User: The target is a glutaredoxin from Pseudomonadota: MAIVTMYYSDSCPFCKNAEKLLLSKGVEVDKIDTQQEPERFADIIAQIGSDSVPQIFIDGKHIGGFDDLSELDMDDELEPMLGLS

The starting nanobody, numbered sequentially along its chain, is: QVQLQESGGGLVQPGGSLRLSCAASGSISDFSVVGWYRQDPGKGRELVALILQSGEPLYAGSVKGRFTISRDNAKNTVYLEMSSLKPEDTAVYYCNARRKAGGGGPQNFWGQGTQVTVSS

Predicted starting complex, target first:
Amino acid sequence: MAIVTMYYSDSCPFCKNAEKLLLSKGVEVDKIDTQQEPERFADIIAQIGSDSVPQIFIDGKHIGGFDDLSELDMDDELEPMLGLS
Amino acid sequence: QVQLQESGGGLVQPGGSLRLSCAASGSISDFSVVGWYRQDPGKGRELVALILQSGEPLYAGSVKGRFTISRDNAKNTVYLEMSSLKPEDTAVYYCNARRKAGGGGPQNFWGQGTQVTVSS
Repeated sequence: MAIVTMYYSDSCPFCKNAEKLLLSKGVEVDKIDTQQEPERFADIIAQIGSDSVPQIFIDGKHIGGFDDLSELDMDDELEPMLGLS
Repeated sequence: QVQLQESGGGLVQPGGSLRLSCAASGSISDFSVVGWYRQDPGKGRELVALILQSGEPLYAGSVKGRFTISRDNAKNTVYLEMSSLKPEDTAVYYCNARRKAGGGGPQNFWGQGTQVTVSS
């Protein structure tokens, strides 16, 4: 079972969509609130060069946002990456 | 090459206020995030505040409610308004700017630092 981490904010419309997609696969999501943990988010911004949310990581690998996650799912790549197939 | 220059530091009594400025030699609208870090001697740099490309500010818990970050893209300047200063806020304050290079990884720029000392 992969470790899924998602950086989010309360004002983020696509964060709910990303969480719903991941939960629909039966995985747990470690959600990191950018307002509550700005230091962790600052480090992520330095790594990926983007300050947008959501930002999703699977087993430490940067996936991107909801559009990137959705594309993996549509290509049947998401479930293998999560360790589900 | 982007250059960042901090100003506005100094000596202030507890409860006082200071305004730090960070002037950039290039356009700050090109950066994904700009912010302030601080460092005590013998310690690592710690986050103080960020201002995201969207304009949303993020603050470390120790300064939330006391510090305000803002940016003026027309002047290529980022500000840190500090109020209700405490001795624990004594540090060298560094301006930081980050952007994604076109074909390369993220670029990270630092200023030279400005000393803030809060002492009675």

Model: All structures and binding outcomes here come from computation, not measurement.

User: With that nanobody as the template, what happens with P to D at position 57 and P to I at position 106?

Model: Predicted affinity holds level, so the template stays. In CDR2, D57 forms a backbone hydrogen bond to the target's Q35, which proline only grazed. In CDR3, I106 rests on the target's G49, as proline did.

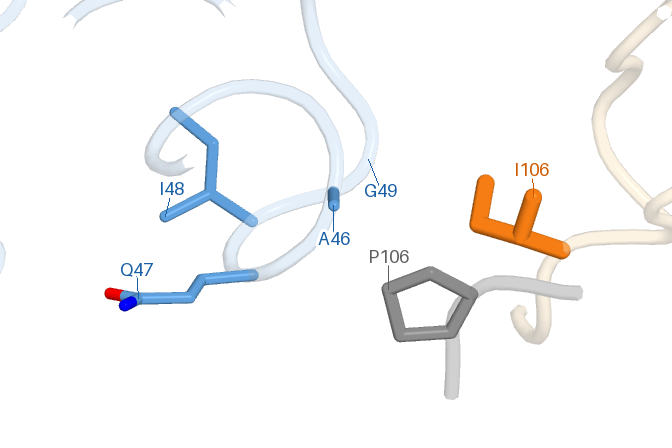
P to I at position 106 near target A46 to G49, with the old side chain gray, the new one orange and target residues blue. Here and below, any dashes link polar atoms that lie close in one sampled model; the discussion ignores those that don't recur across predictions.

User: What about L to Y at position 50 and K to R at position 100?

Model: The pair is expected to hurt. L50 lay against the target's A42, while K100 hardly reached its G49. Tyrosine may be too bulky there, but this design has no reliable pose, and either mutation could be responsible.

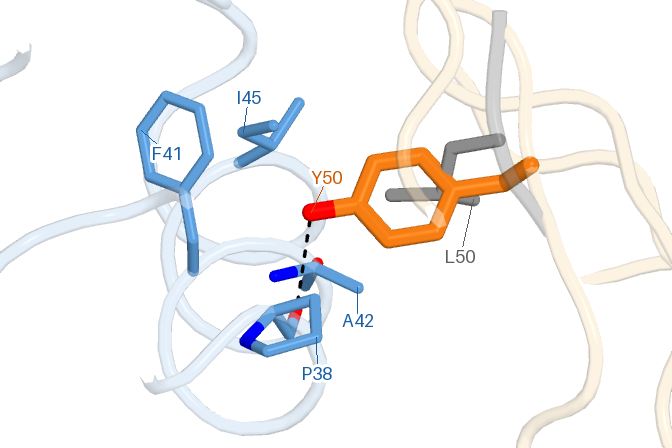
L to Y at position 50, near target P38, F41, A42 and I45.

User: And L to T at position 58?

Model: Predicted affinity falls. L58 in CDR2 sat against the target's Q35 and F41. No dependable pose emerges, but the shorter, more polar threonine probably covers that surface less well.

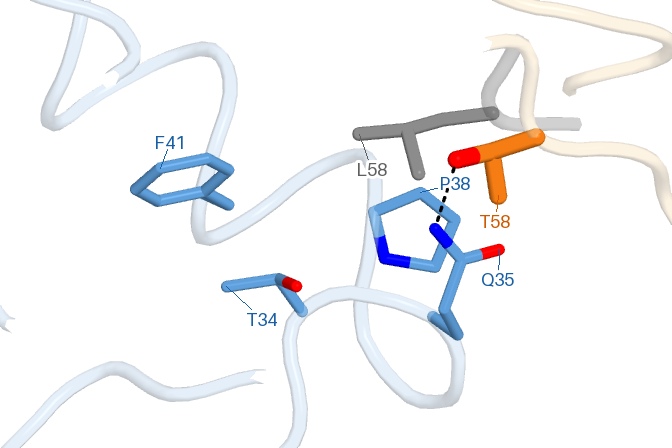
L to T at position 58, near target Q35, P38 and F41.

User: Suppose L to T at position 58 comes with K to I at position 100?

Model: This is also expected to hurt, again with an uncertain pose. Isoleucine in place of the peripheral K100 does not rescue the threonine design.

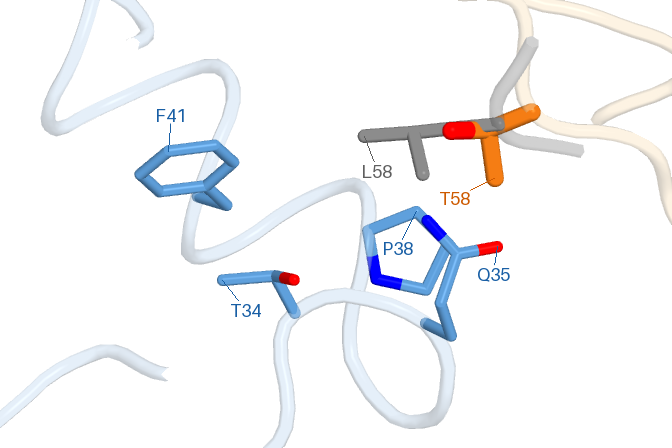
L to T at position 58, beside target T34, Q35, P38 and F41.

User: How about E to L at position 56 and L to A at position 58?

Model: Predicted affinity falls, so the starting template stands. Leucine cannot make E56's hydrogen bond to the target's Q35, and alanine lacks L58's reach toward F41. Either loss might matter, though the new pose is too uncertain to tell.

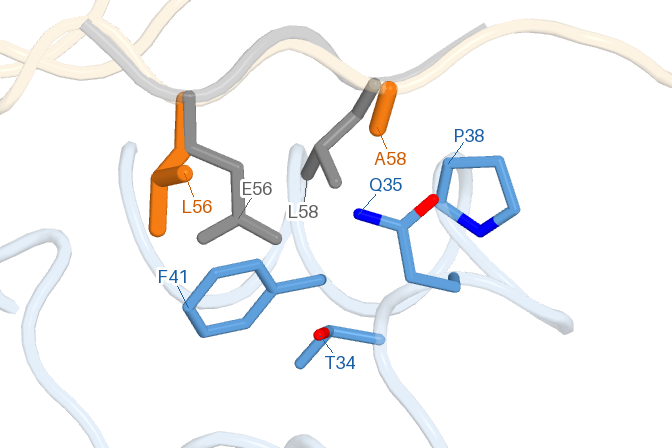
L to A at position 58 and E to L at position 56, laid onto the earlier pose near target Q35 and F41.

User: What do V to F at position 33 and Y to R at position 59 do?

Model: They leave predicted affinity about unchanged and are not kept. Residue 33 in CDR1 moves from the target's I45 to A42, and R59 remains marginal. The binder's S54 gains hydrogen bonds to target D51 and its L52 meets I45, while its L58 loses Q35. These changes may cancel out.

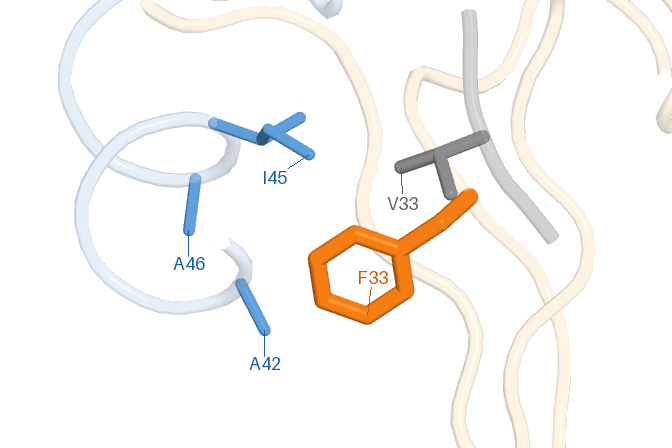
V to F at position 33, near target A42, I45 and A46.

User: And G to D at position 105?

Model: This is expected to help, and it becomes the template. Neither residue touches the target consistently, so any effect is probably indirect, perhaps through a less flexible CDR3. The binder's L50 and L58 gain contact with target P38, L58 leaves F41, and the binder's S54 backbone hydrogen-bonds to target D51.

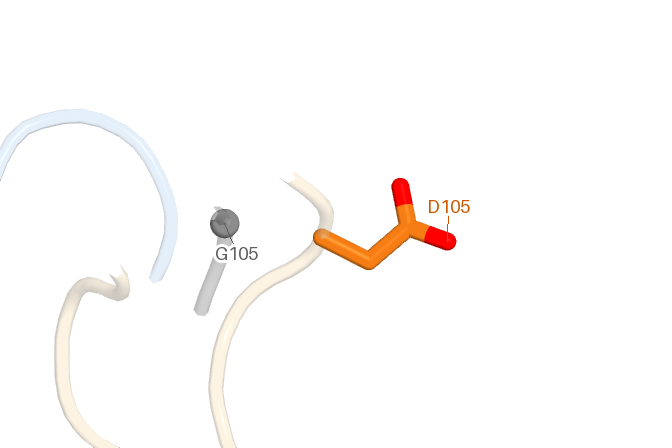
G to D at position 105, with the old binder laid onto the new pose and no target residue close enough to draw.

User: What about R to L at position 98?

Model: Predicted affinity rises, and the template takes L98. Arginine formed a salt bridge with the target's D43 and leaned on A46. Leucine instead lies on G49, where the lack of a side chain leaves backbone open to packing.

The pose shifts too. The binder's V33, L47 and P57 gain contacts with target D51, A42 and Q35 respectively, while L50, S54 and K100 each lose one. The new fit apparently outweighs the salt bridge.

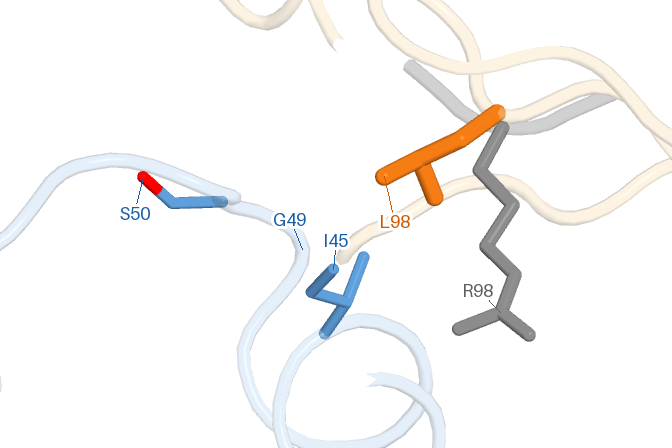
R to L at position 98 near target I45, G49 and S50, with the old binder laid onto the new pose.

User: How do Q to S at position 53 and P to S at position 106 fare?

Model: Together they are expected to help, and both join the template. S53 keeps the backbone hydrogen bond to the target's D51 and adds one through its hydroxyl, a good partner for a carboxylate. S106 still rests on target G49, and the binder's L52 gains target F41. The extra bond is a plausible cause, though neither mutation appears alone.

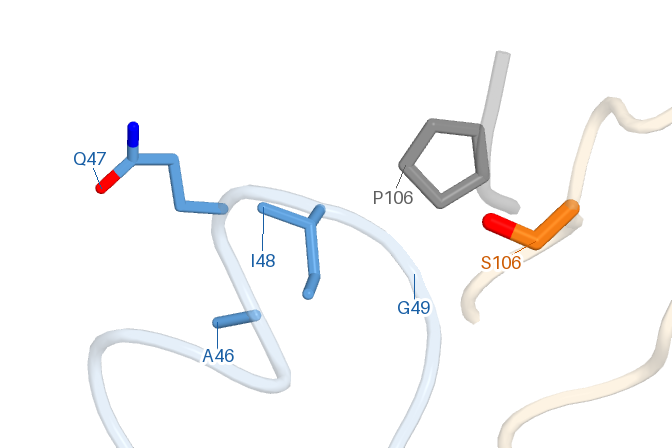
P to S at position 106, near target A46 to G49.

User: What about K to S at position 100, G to Y at position 104 and Q to E at position 107?

Model: Predicted affinity rises, and all three are carried forward. Where glycine made no lasting contact, Y104 nestles against the target's I48, S50, Q55 and H62, and hydrogen-bonds to Q55, D68 and the G65 backbone. A ring with a polar tip suits this mixed surface. S100 and E107 make no stable contacts, so tyrosine is the likeliest contributor, although its share is not isolated.

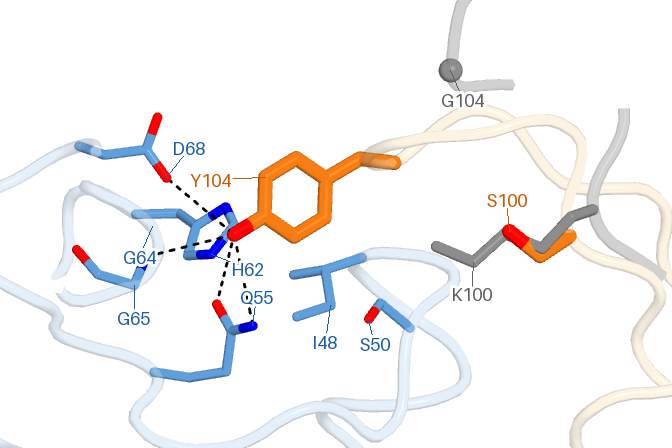
G to Y at position 104 and K to S at position 100 near target I48, Q55, H62 and D68, with the old binder laid onto the new pose.

User: And V to N at position 33 with Y to W at position 104?

Model: That combination is expected to hurt. N33 keeps valine's contact with the target's D51 and adds a hydrogen bond. W104 lies against target S50, Q55, H62 and G64, but loses I48 and tyrosine's hydrogen bonds. The missing hydroxyl may cost more than asparagine supplies.

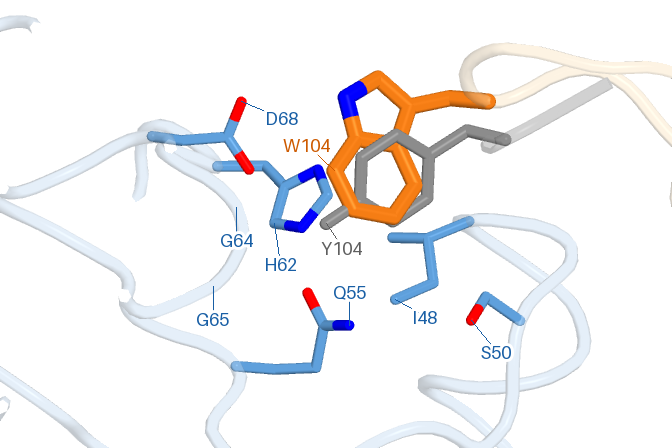
Y to W at position 104, near target S50, Q55, H62 and D68.

User: What happens with L to V at position 50 and E to L at position 56?

Model: Predicted affinity falls sharply. E56 both hydrogen-bonded to and lay against the target's Q35, which leucine merely brushes. V50 loses the faint contact L50 had with target A42 and I45. The lost polar bond is the clearer suspect, but valine could also weaken the binder's own packing.

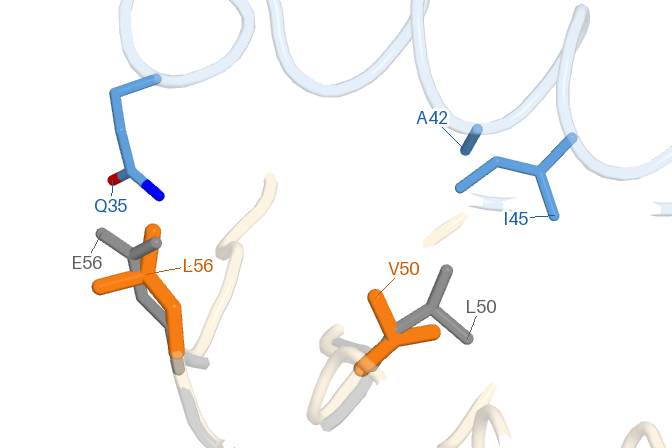
E to L at position 56 and L to V at position 50, near target Q35, A42 and I45.

User: How about Y to K at position 59 and L to K at position 98?

Model: These are expected to hurt badly. Residue 59 only skims the target's P38 either way, while residue 98 moves from G49 to A46, where arginine once sat. The binder's L52 loses target F41, and its Y104 loses Q55. A long, charged side chain at 98 may unsettle the fit that leucine allowed.

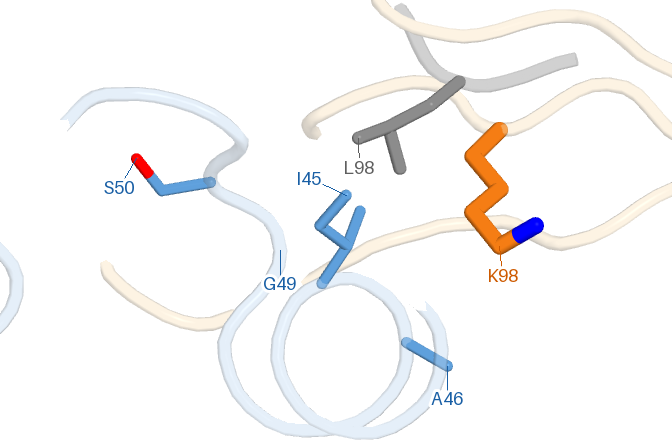
L to K at position 98, near target I45, A46, G49 and S50.

User: And L to P at position 52 with L to I at position 58?

Model: Predicted affinity falls steeply, and no trustworthy pose remains. L52 touched the target's F41 and D51, and L58 covered Q35, P38 and F41. Proline could distort CDR2, or isoleucine's branching near the backbone could spoil the fit.

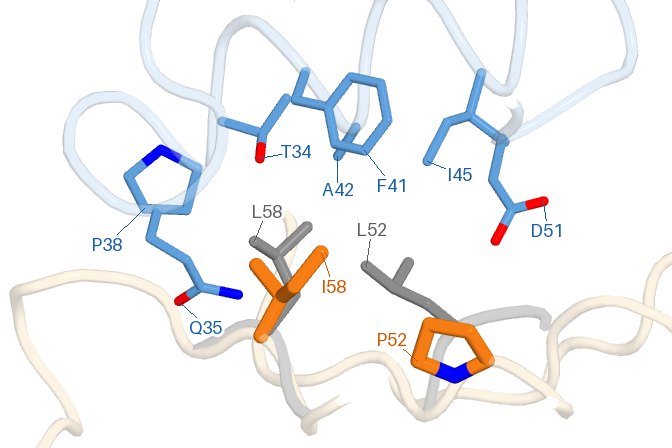
L to I at position 58 and L to P at position 52, laid onto the earlier pose near target Q35, P38, F41 and D51.

User: What about P to M at position 57?

Model: It is expected to hurt. The backbone hydrogen bond to the target's Q35 survives, and the binder's L50 gains target A42, but Y104 loses its packing on target I48 and S50 and its bond to Q55. The local contacts do not explain this distant effect.

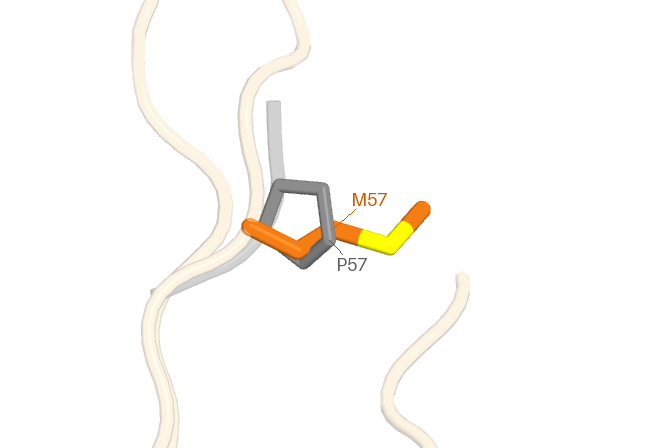
P to M at position 57, with no target residue close enough to draw.

User: And L to F at position 98 with Y to A at position 104?

Model: Predicted affinity falls. F98 keeps the target's G49 and adds I45, and the binder's S100 hydrogen-bonds to the G49 backbone. But A104 retains none of tyrosine's contacts, while the binder's L58 and S106 lose target F41 and G49 respectively. Removing the tyrosine probably dominates, so phenylalanine's own effect is unclear.

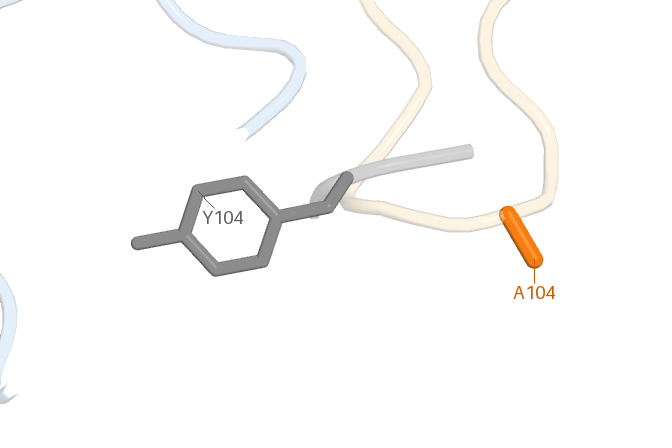
Y to A at position 104, with the old binder laid onto the new pose and no target residue close enough to draw.

User: What does L to Y at position 58 do?

Model: It is expected to hurt greatly, and the template stays. Leucine fitted against the target's Q35, P38 and F41, whereas tyrosine yields no convincing pose. Since smaller and differently branched residues also appear in poorer designs, the site seems to select for leucine's shape.

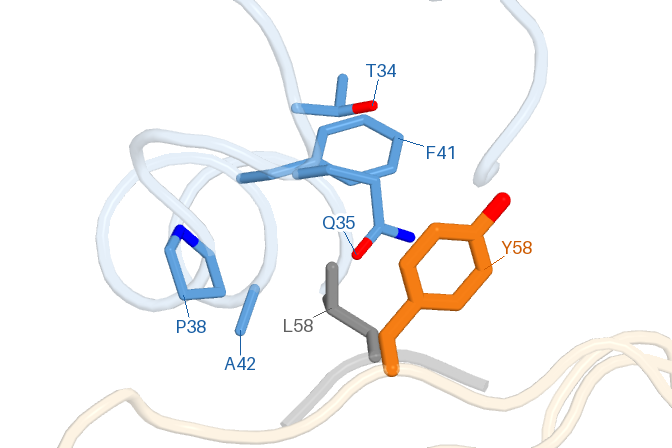
L to Y at position 58, laid onto the earlier pose near target Q35, P38, F41 and A42.

User: Which design is best overall?

Model: The current template, with S53, L98, S100, Y104, D105, S106 and E107. Its predicted affinity is far above the starting nanobody's, and its interface is modelled with confidence.

Its sequence is: QVQLQESGGGLVQPGGSLRLSCAASGSISDFSVVGWYRQDPGKGRELVALILSSGEPLYAGSVKGRFTISRDNAKNTVYLEMSSLKPEDTAVYYCNALRSAGGYDSENFWGQGTQVTVSS

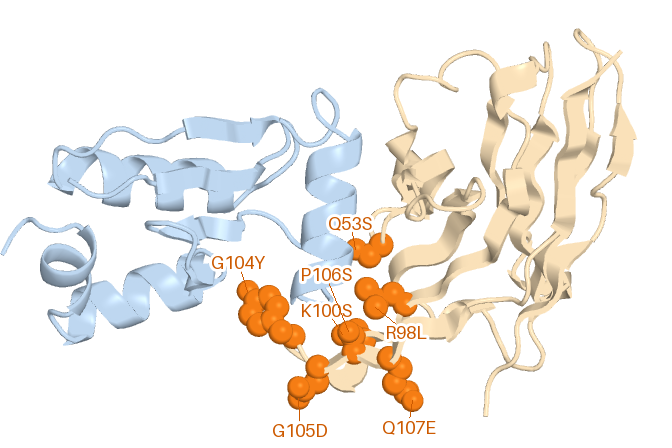
The final complex, with the target pale blue, the binder pale orange and the mutated side chains as orange spheres.

User: What does this target want from a binder?

Model: The predictions favor nonpolar packing edged with hydrogen bonds. The binder's L47, L52 and L58 cover the target's P38, F41 and A42, with leucine at 58 the best-supported preference. Target Q35 pairs with the binder's E56 and P57 backbone, and target D51 suits a small hydrogen-bond donor such as serine at 53. In CDR3, the predictions favor leucine at 98 against target G49, aspartate at 105, perhaps for loop shape, and tyrosine at 104 reaching target Q55, G65 and D68.

They argue against reshaping 58, methionine at 57 and long positive side chains at 98. More tentatively, because these mutations come in combinations, avoid replacing L50, putting proline at 52, making 56 nonpolar or removing the hydroxyl at 104.